The target is a DUF1311 domain-containing protein: MPSRLPRIFALTTLAALVCFAPSARAGDDCGDITADLRGLTLKYQRIMAEIGDARRQLAYLPKGQEAVLRAVGRFASLSSSARGERERILQLYRDAVTQECWQFEQANLDHTSDAFARATAGEEETLVGTRRVISGLATVVK

The starting nanobody, numbered sequentially along its chain: QVQLVESGGGLVQAGGSLRLSCAASGSVSSVNVMGWYRQAPGKQRELVAAIIPGILTYYADSVKGRFTLSRDNAKNTVYLQMNSLKPEDTAVYYCNVIAGGSYWGQGTQVTVSS

This is the structural model for those sequences.
């Protein structure tokens, strides 16, 4: 691919033409993608922090079927939300790549992608490990 | 200030394989977005594959399942393994790195004969 800046401008013009038809309300797709990534990454981080809090609270869980069932329900809801947000974020990163957004939003995309990559480190192990602990509690409730 | 050197192109029969390399030097690190584009004669360039470190690897639909992008962080080198090559894969392939700016290699020719 040529390294000339005019071709980056031409590709932006083609994307802008696609965006101008009924989607002109969005304006700059890369700016919107980046803003959405930032907001969703914060939401994902909050959900993962809540999962951590839920796991820490297991040490103080009151004995009884109701308390265990509430813990199981909370974890199921939080883990479903975390997986849902991760998939939405991954789709936005695919969109950012296909629209070449790093050419225009490099600093913001580098920042938010680094934050997301750190937040997902160990996600599967954390979710599976917490699920196993909660399932074990459910089997011993009387 | 990043320099990119592509290699590994050539002539191959349909169904064959090639492995492209892109060695990056200068102000580049393992966190930078890297990828491959291609441009066939008389056509617009197109994105082939890109890696967002720690997040995902993207592939164009036309190459998905046949091409694999990988990175050797110790060498700051990305590889594009191209299997089951088709004549429509014939193009000049360009490496791209986003590292405080957009940097491009000189291109390496891939020609797939019937």

All structures and outcomes here come from computation, and no affinity was measured.

## Mutant 1: I52V/I55V

Two isoleucines in the nanobody's CDR2 were shortened. I52 had rested against target residues Y93, V97 and W102, and I55 against Y93, S113 and F116.

Computed binding went down sharply, and the mutant could not be placed reliably on the target. Valine is only one carbon smaller, but trimming both residues may have loosened the fit around their shared partner, Y93.

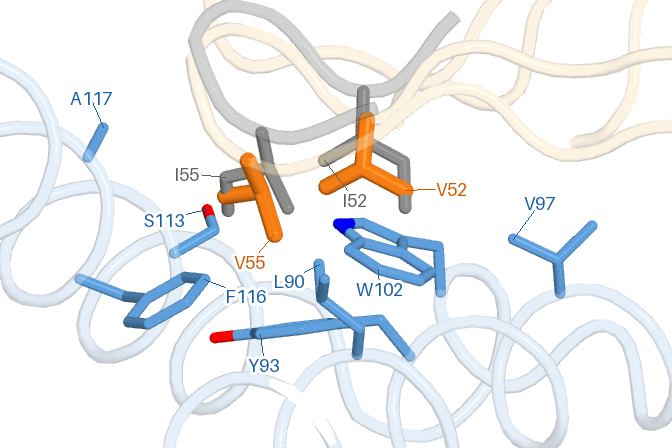
I52V/I55V near target Y93, V97, W102 and F116, with old side chains in gray, new ones in orange and target residues in blue. Throughout, dashed lines are the polar contacts of just the one model drawn; only those that persist from model to model count as bonds in the text.

## Mutant 2: V33Q/L56F

V33 in CDR1 had touched the target's W102, while L56 in CDR2 lay against its L90 and Y93.

This pair came out behind in the prediction. The nanobody moved, with Q33 still on W102 and F56 now meeting Y93, R94 and V97 but not L90. Either the bulky ring or a polar amide beside tryptophan could have been responsible.

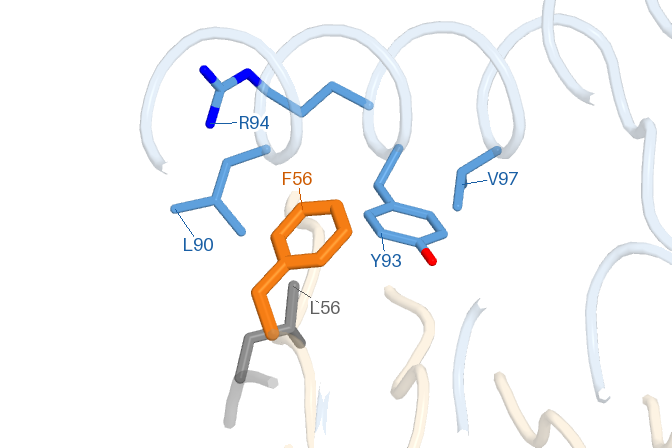
L56F with target L90, Y93, R94 and V97.

## Mutant 3: A99L/G101M

Two small CDR3 residues became larger and more hydrophobic. A99 had grazed the target's Q106, and G101 had hydrogen-bonded to it through the backbone.

The mutant scored far below the starting design, with no dependable binding geometry. Added bulk may have kept the loop's backbone from approaching Q106.

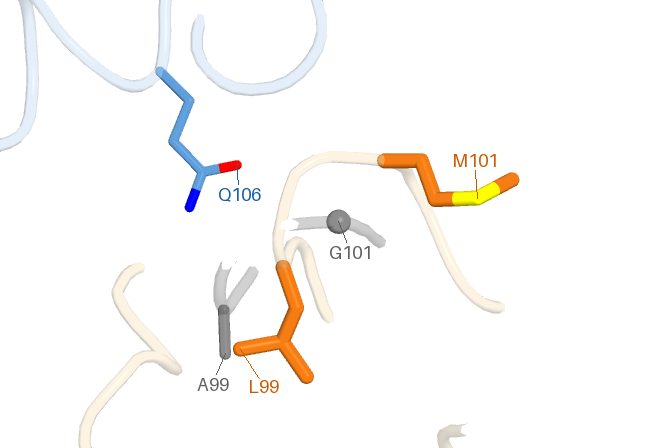
A99L/G101M beside target Q106.

## Mutant 4: I52M/I98L

Both changes kept hydrophobic character but altered shape. I52 had contacted target Y93, V97 and W102, and I98 in CDR3 had contacted W102 and Q106.

The combination was predicted to be very harmful and yielded no trustworthy complex. Since both positions bordered W102, the fit around that ring may depend on more than greasiness alone.

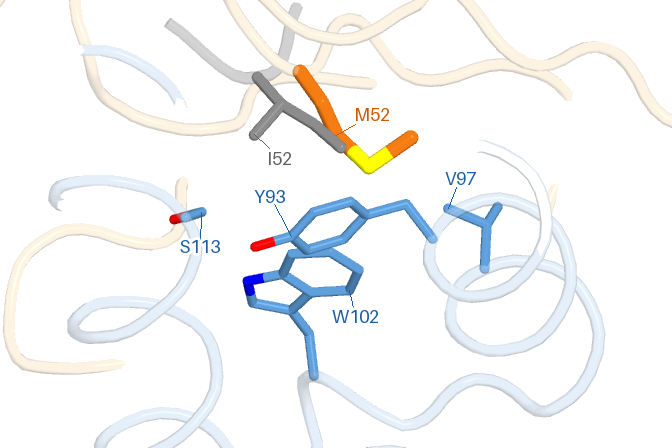
I52M among target Y93, V97, W102 and S113.

## Mutant 5: Y58I/G100Q

Y58 in CDR2 had covered the target's V97 and T98. G100 in CDR3 had made a backbone hydrogen bond to its Q106.

Computed binding fell steeply, leaving the nanobody's position uncertain. Losing a broad aromatic face could explain this, as could losing glycine's backbone freedom.

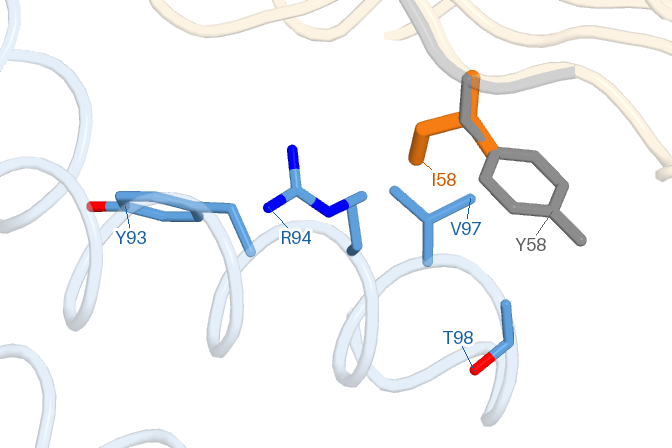
Y58I, overlaid on the earlier design's pose, with target R94, V97 and T98.

## Mutant 6: I55V/T57I

Both changes fell in CDR2. I55 had sat against target Y93, S113 and F116, whereas T57 had no consistent partner.

The mutant scored above the starting design and became the current lead. V55 kept the same three neighbors and I57 gained none, so the contacts do not explain the improvement. Valine was evidently acceptable at 55 here, which casts suspicion on I52V in the first mutant.

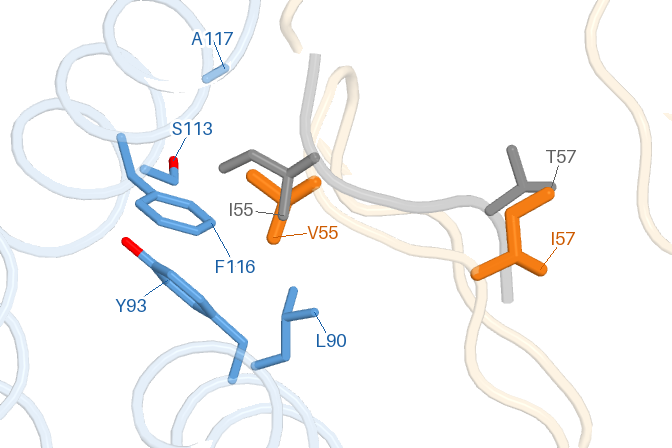
I55V/T57I near target Y93, S113 and F116.

## Mutant 7: G101D

A single change put an acidic side chain on G101, whose backbone had bonded to the target's Q106.

It was expected to reduce affinity greatly. The nanobody was displaced, D101 only brushed target R4 and Q106, and the salt bridge from framework R45 to target E100 disappeared. This position probably needs glycine's compactness or flexibility, consistent with the result for A99L/G101M.

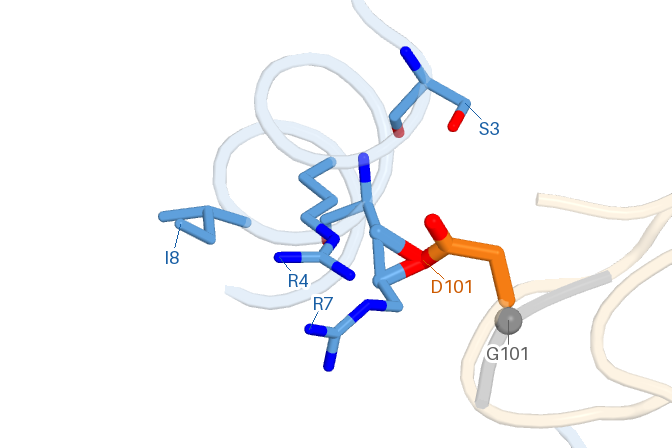
G101D, with the old binder overlaid on the new pose, near target S3, R4, R7 and I8.

## Mutant 8: Y58R/S102G

The nanobody's Y58 had lain across target V97 and T98, and its CDR3 residue S102 had hydrogen-bonded to target Q103.

The mutant came out far behind the current lead in the prediction, without a credible docked arrangement. It gave up both an aromatic ring and a bonding hydroxyl, and either loss might have mattered.

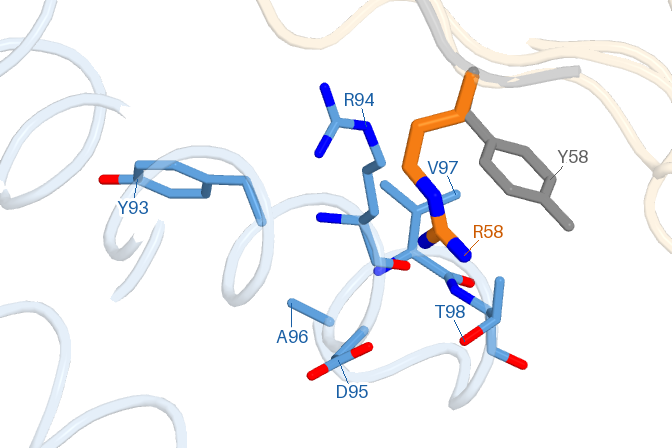
Y58R, overlaid on the earlier design's pose, near target R94, V97 and T98.

## Mutant 9: I98V/S102D

In CDR3, I98 had leaned on the target's W102 and Q106, while S102 had bonded to its Q103.

Computed binding dropped a long way. V98 retained both partners, but the nanobody shifted, D102 kept only slight contact with Q103, and G101 lost its backbone bond to Q106. A smaller side chain at 98 or a new charge at 102 may have unsettled the loop.

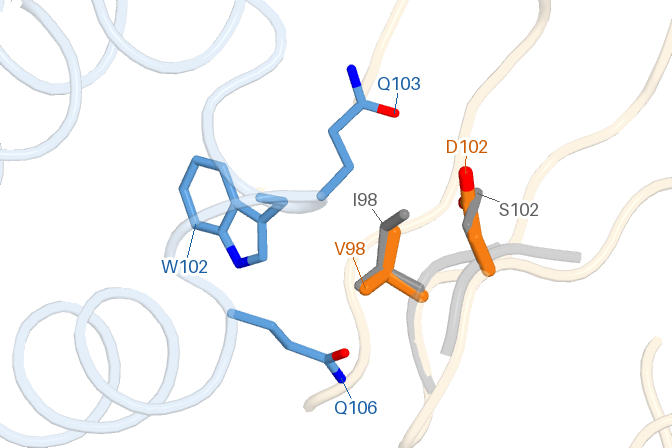
I98V/S102D with target W102, Q103 and Q106.

## Mutant 10: A50V/L56T

In CDR2, A50 had only just reached the target's V97, and L56 had nestled against its L90 and Y93.

This mutant scored far below the current lead, and its placement was unresolved. Short, polar threonine would plausibly cover that hydrophobic patch poorly, though valine at 50 could also have contributed.

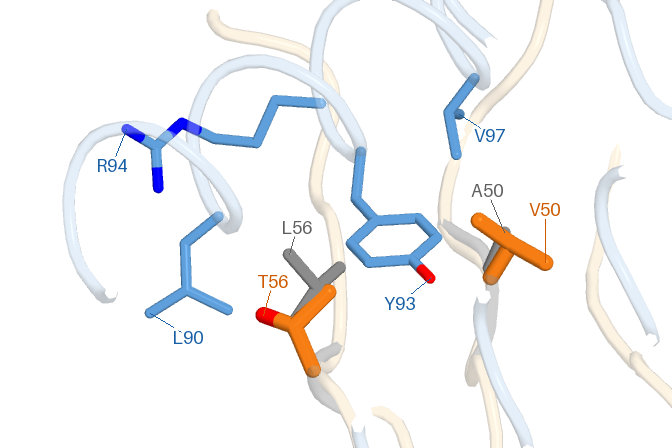
A50V/L56T near target L90, Y93 and V97.

## Mutant 11: G54D/G100R

Two glycines took on charges. G54 in CDR2 had skimmed target A117 and T120, and G100 was only lightly touching Q106 in the current lead.

The pair was predicted to be strongly harmful, and no reliable complex emerged. As with Y58I/G100Q, a long side chain at 100 may have crowded CDR3, but neither mutant tested that alone.

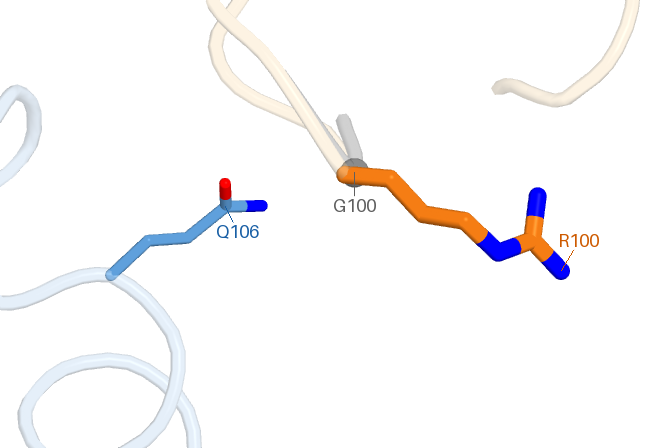
G100R, overlaid on the earlier design's pose, beside target Q106.

## Mutant 12: G54Q

G54, with its glancing contacts to target A117 and T120, became glutamine.

The change was predicted to be harmless, scoring about level with the current lead, and was not kept. Q54 grazed A117, the nanobody repositioned, and its N96 gained a hydrogen bond to target Q103. Glycine therefore seems dispensable at this peripheral position.

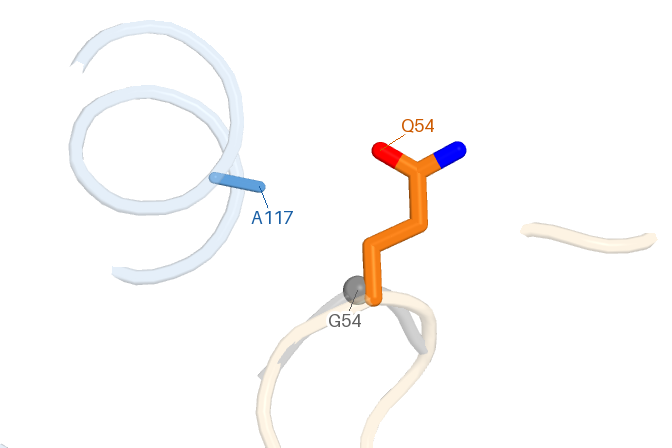
G54Q, with the old binder overlaid on the new pose, beside target A117.

## Mutant 13: A50W

The largest side chain replaced A50, which had made only marginal contact with the target's V97.

Computed binding went up, and this mutant became the current lead. W50 pressed against target V97 and W102, probably filling space that alanine had left empty. Extra bulk alone was thus an unlikely explanation for A50V/L56T.

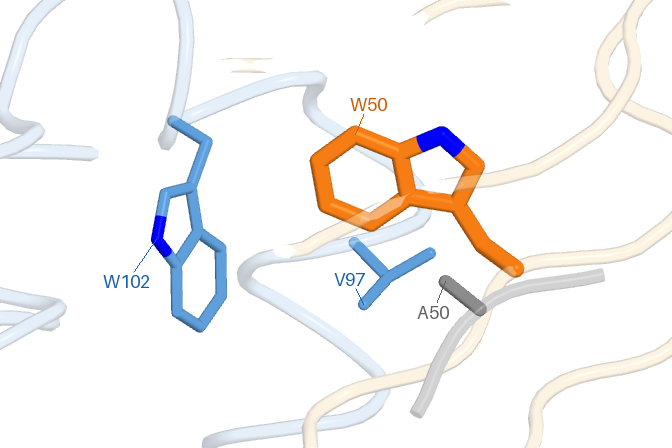
A50W with target V97 and W102.

## Mutant 14: N32L/V33D

In CDR1, N32 had lacked a regular target partner, while V33 had touched the target's W102.

The changes were expected to reduce affinity severely, and the prediction found no convincing way to dock the mutant. Burying a carboxylate against tryptophan would be costly. Both polar replacements for V33 fared poorly, although each came with a second change.

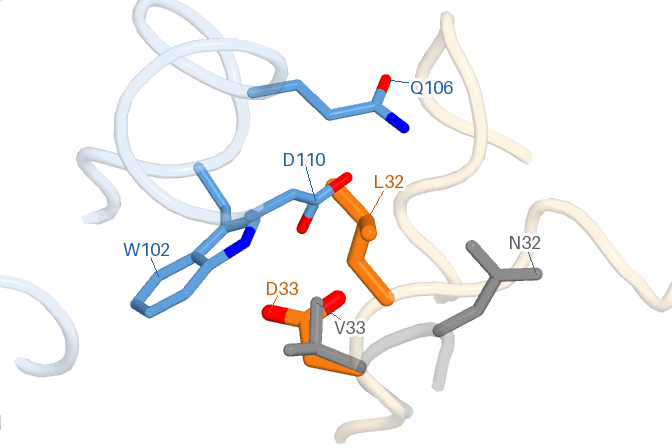
N32L/V33D, overlaid on the earlier design's pose, near target W102, Q106 and D110.

## Mutant 15: V31K/I98Y

V31 in CDR1 had made no lasting contact with the target. I98 in CDR3 had met its W102 and Q106.

The mutant came out ahead in the prediction and was kept. K31 formed a salt bridge with target D114, despite lying near the like-charged R118. Y98 touched Q103 as well as W102 and Q106, while G100 lost a backbone bond to Q106. The new charge pair, the broader ring or both may have outweighed those costs.

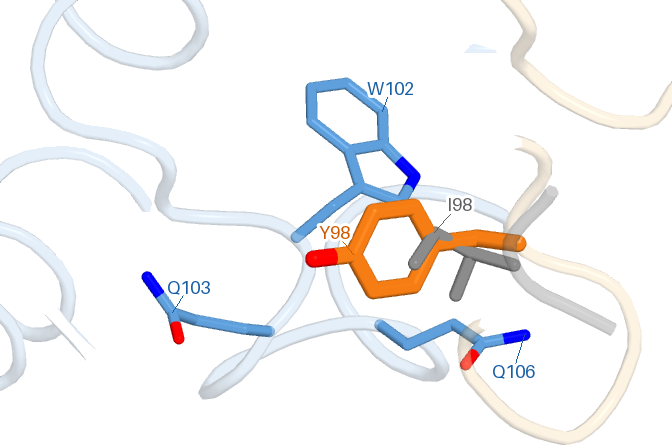
I98Y with target W102, Q103 and Q106.

## What the target wants

The best design overall carried V31K/A50W/I55V/T57I/I98Y. It scored far above the starting nanobody, with a confidently predicted interface.

Its sequence: QVQLVESGGGLVQAGGSLRLSCAASGSVSSKNVMGWYRQAPGKQRELVAWIIPGVLIYYADSVKGRFTLSRDNAKNTVYLQMNSLKPEDTAVYYCNVYAGGSYWGQGTQVTVSS

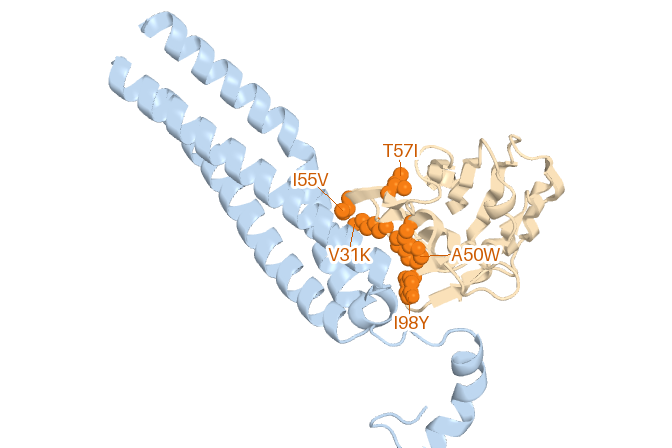
The final complex, with the target in pale blue, the nanobody in pale orange and side chains that differ from the start as orange spheres.

The predictions favored hydrophobic coverage of the target's helical surface at L90, Y93, V97, W102 and F116. The nanobody supplied it with aliphatic V33, L47, I52, V55 and L56 and aromatic W50, Y58 and Y98. Tryptophan at 50 was the only gain traced to a single change.

Around that core, the favored design paired positive side chains with target acids: K31 with D114, and R45 with E100, which Y37 also touched. It kept glycine at 101 for a backbone bond to the target's Q106.

The clearest thing to avoid was aspartate at 101. With less certainty, because the changes came in pairs, the predictions also disfavored polar residues at 33, larger side chains at 100, and replacing I52, L56, Y58 or the nanobody's S102.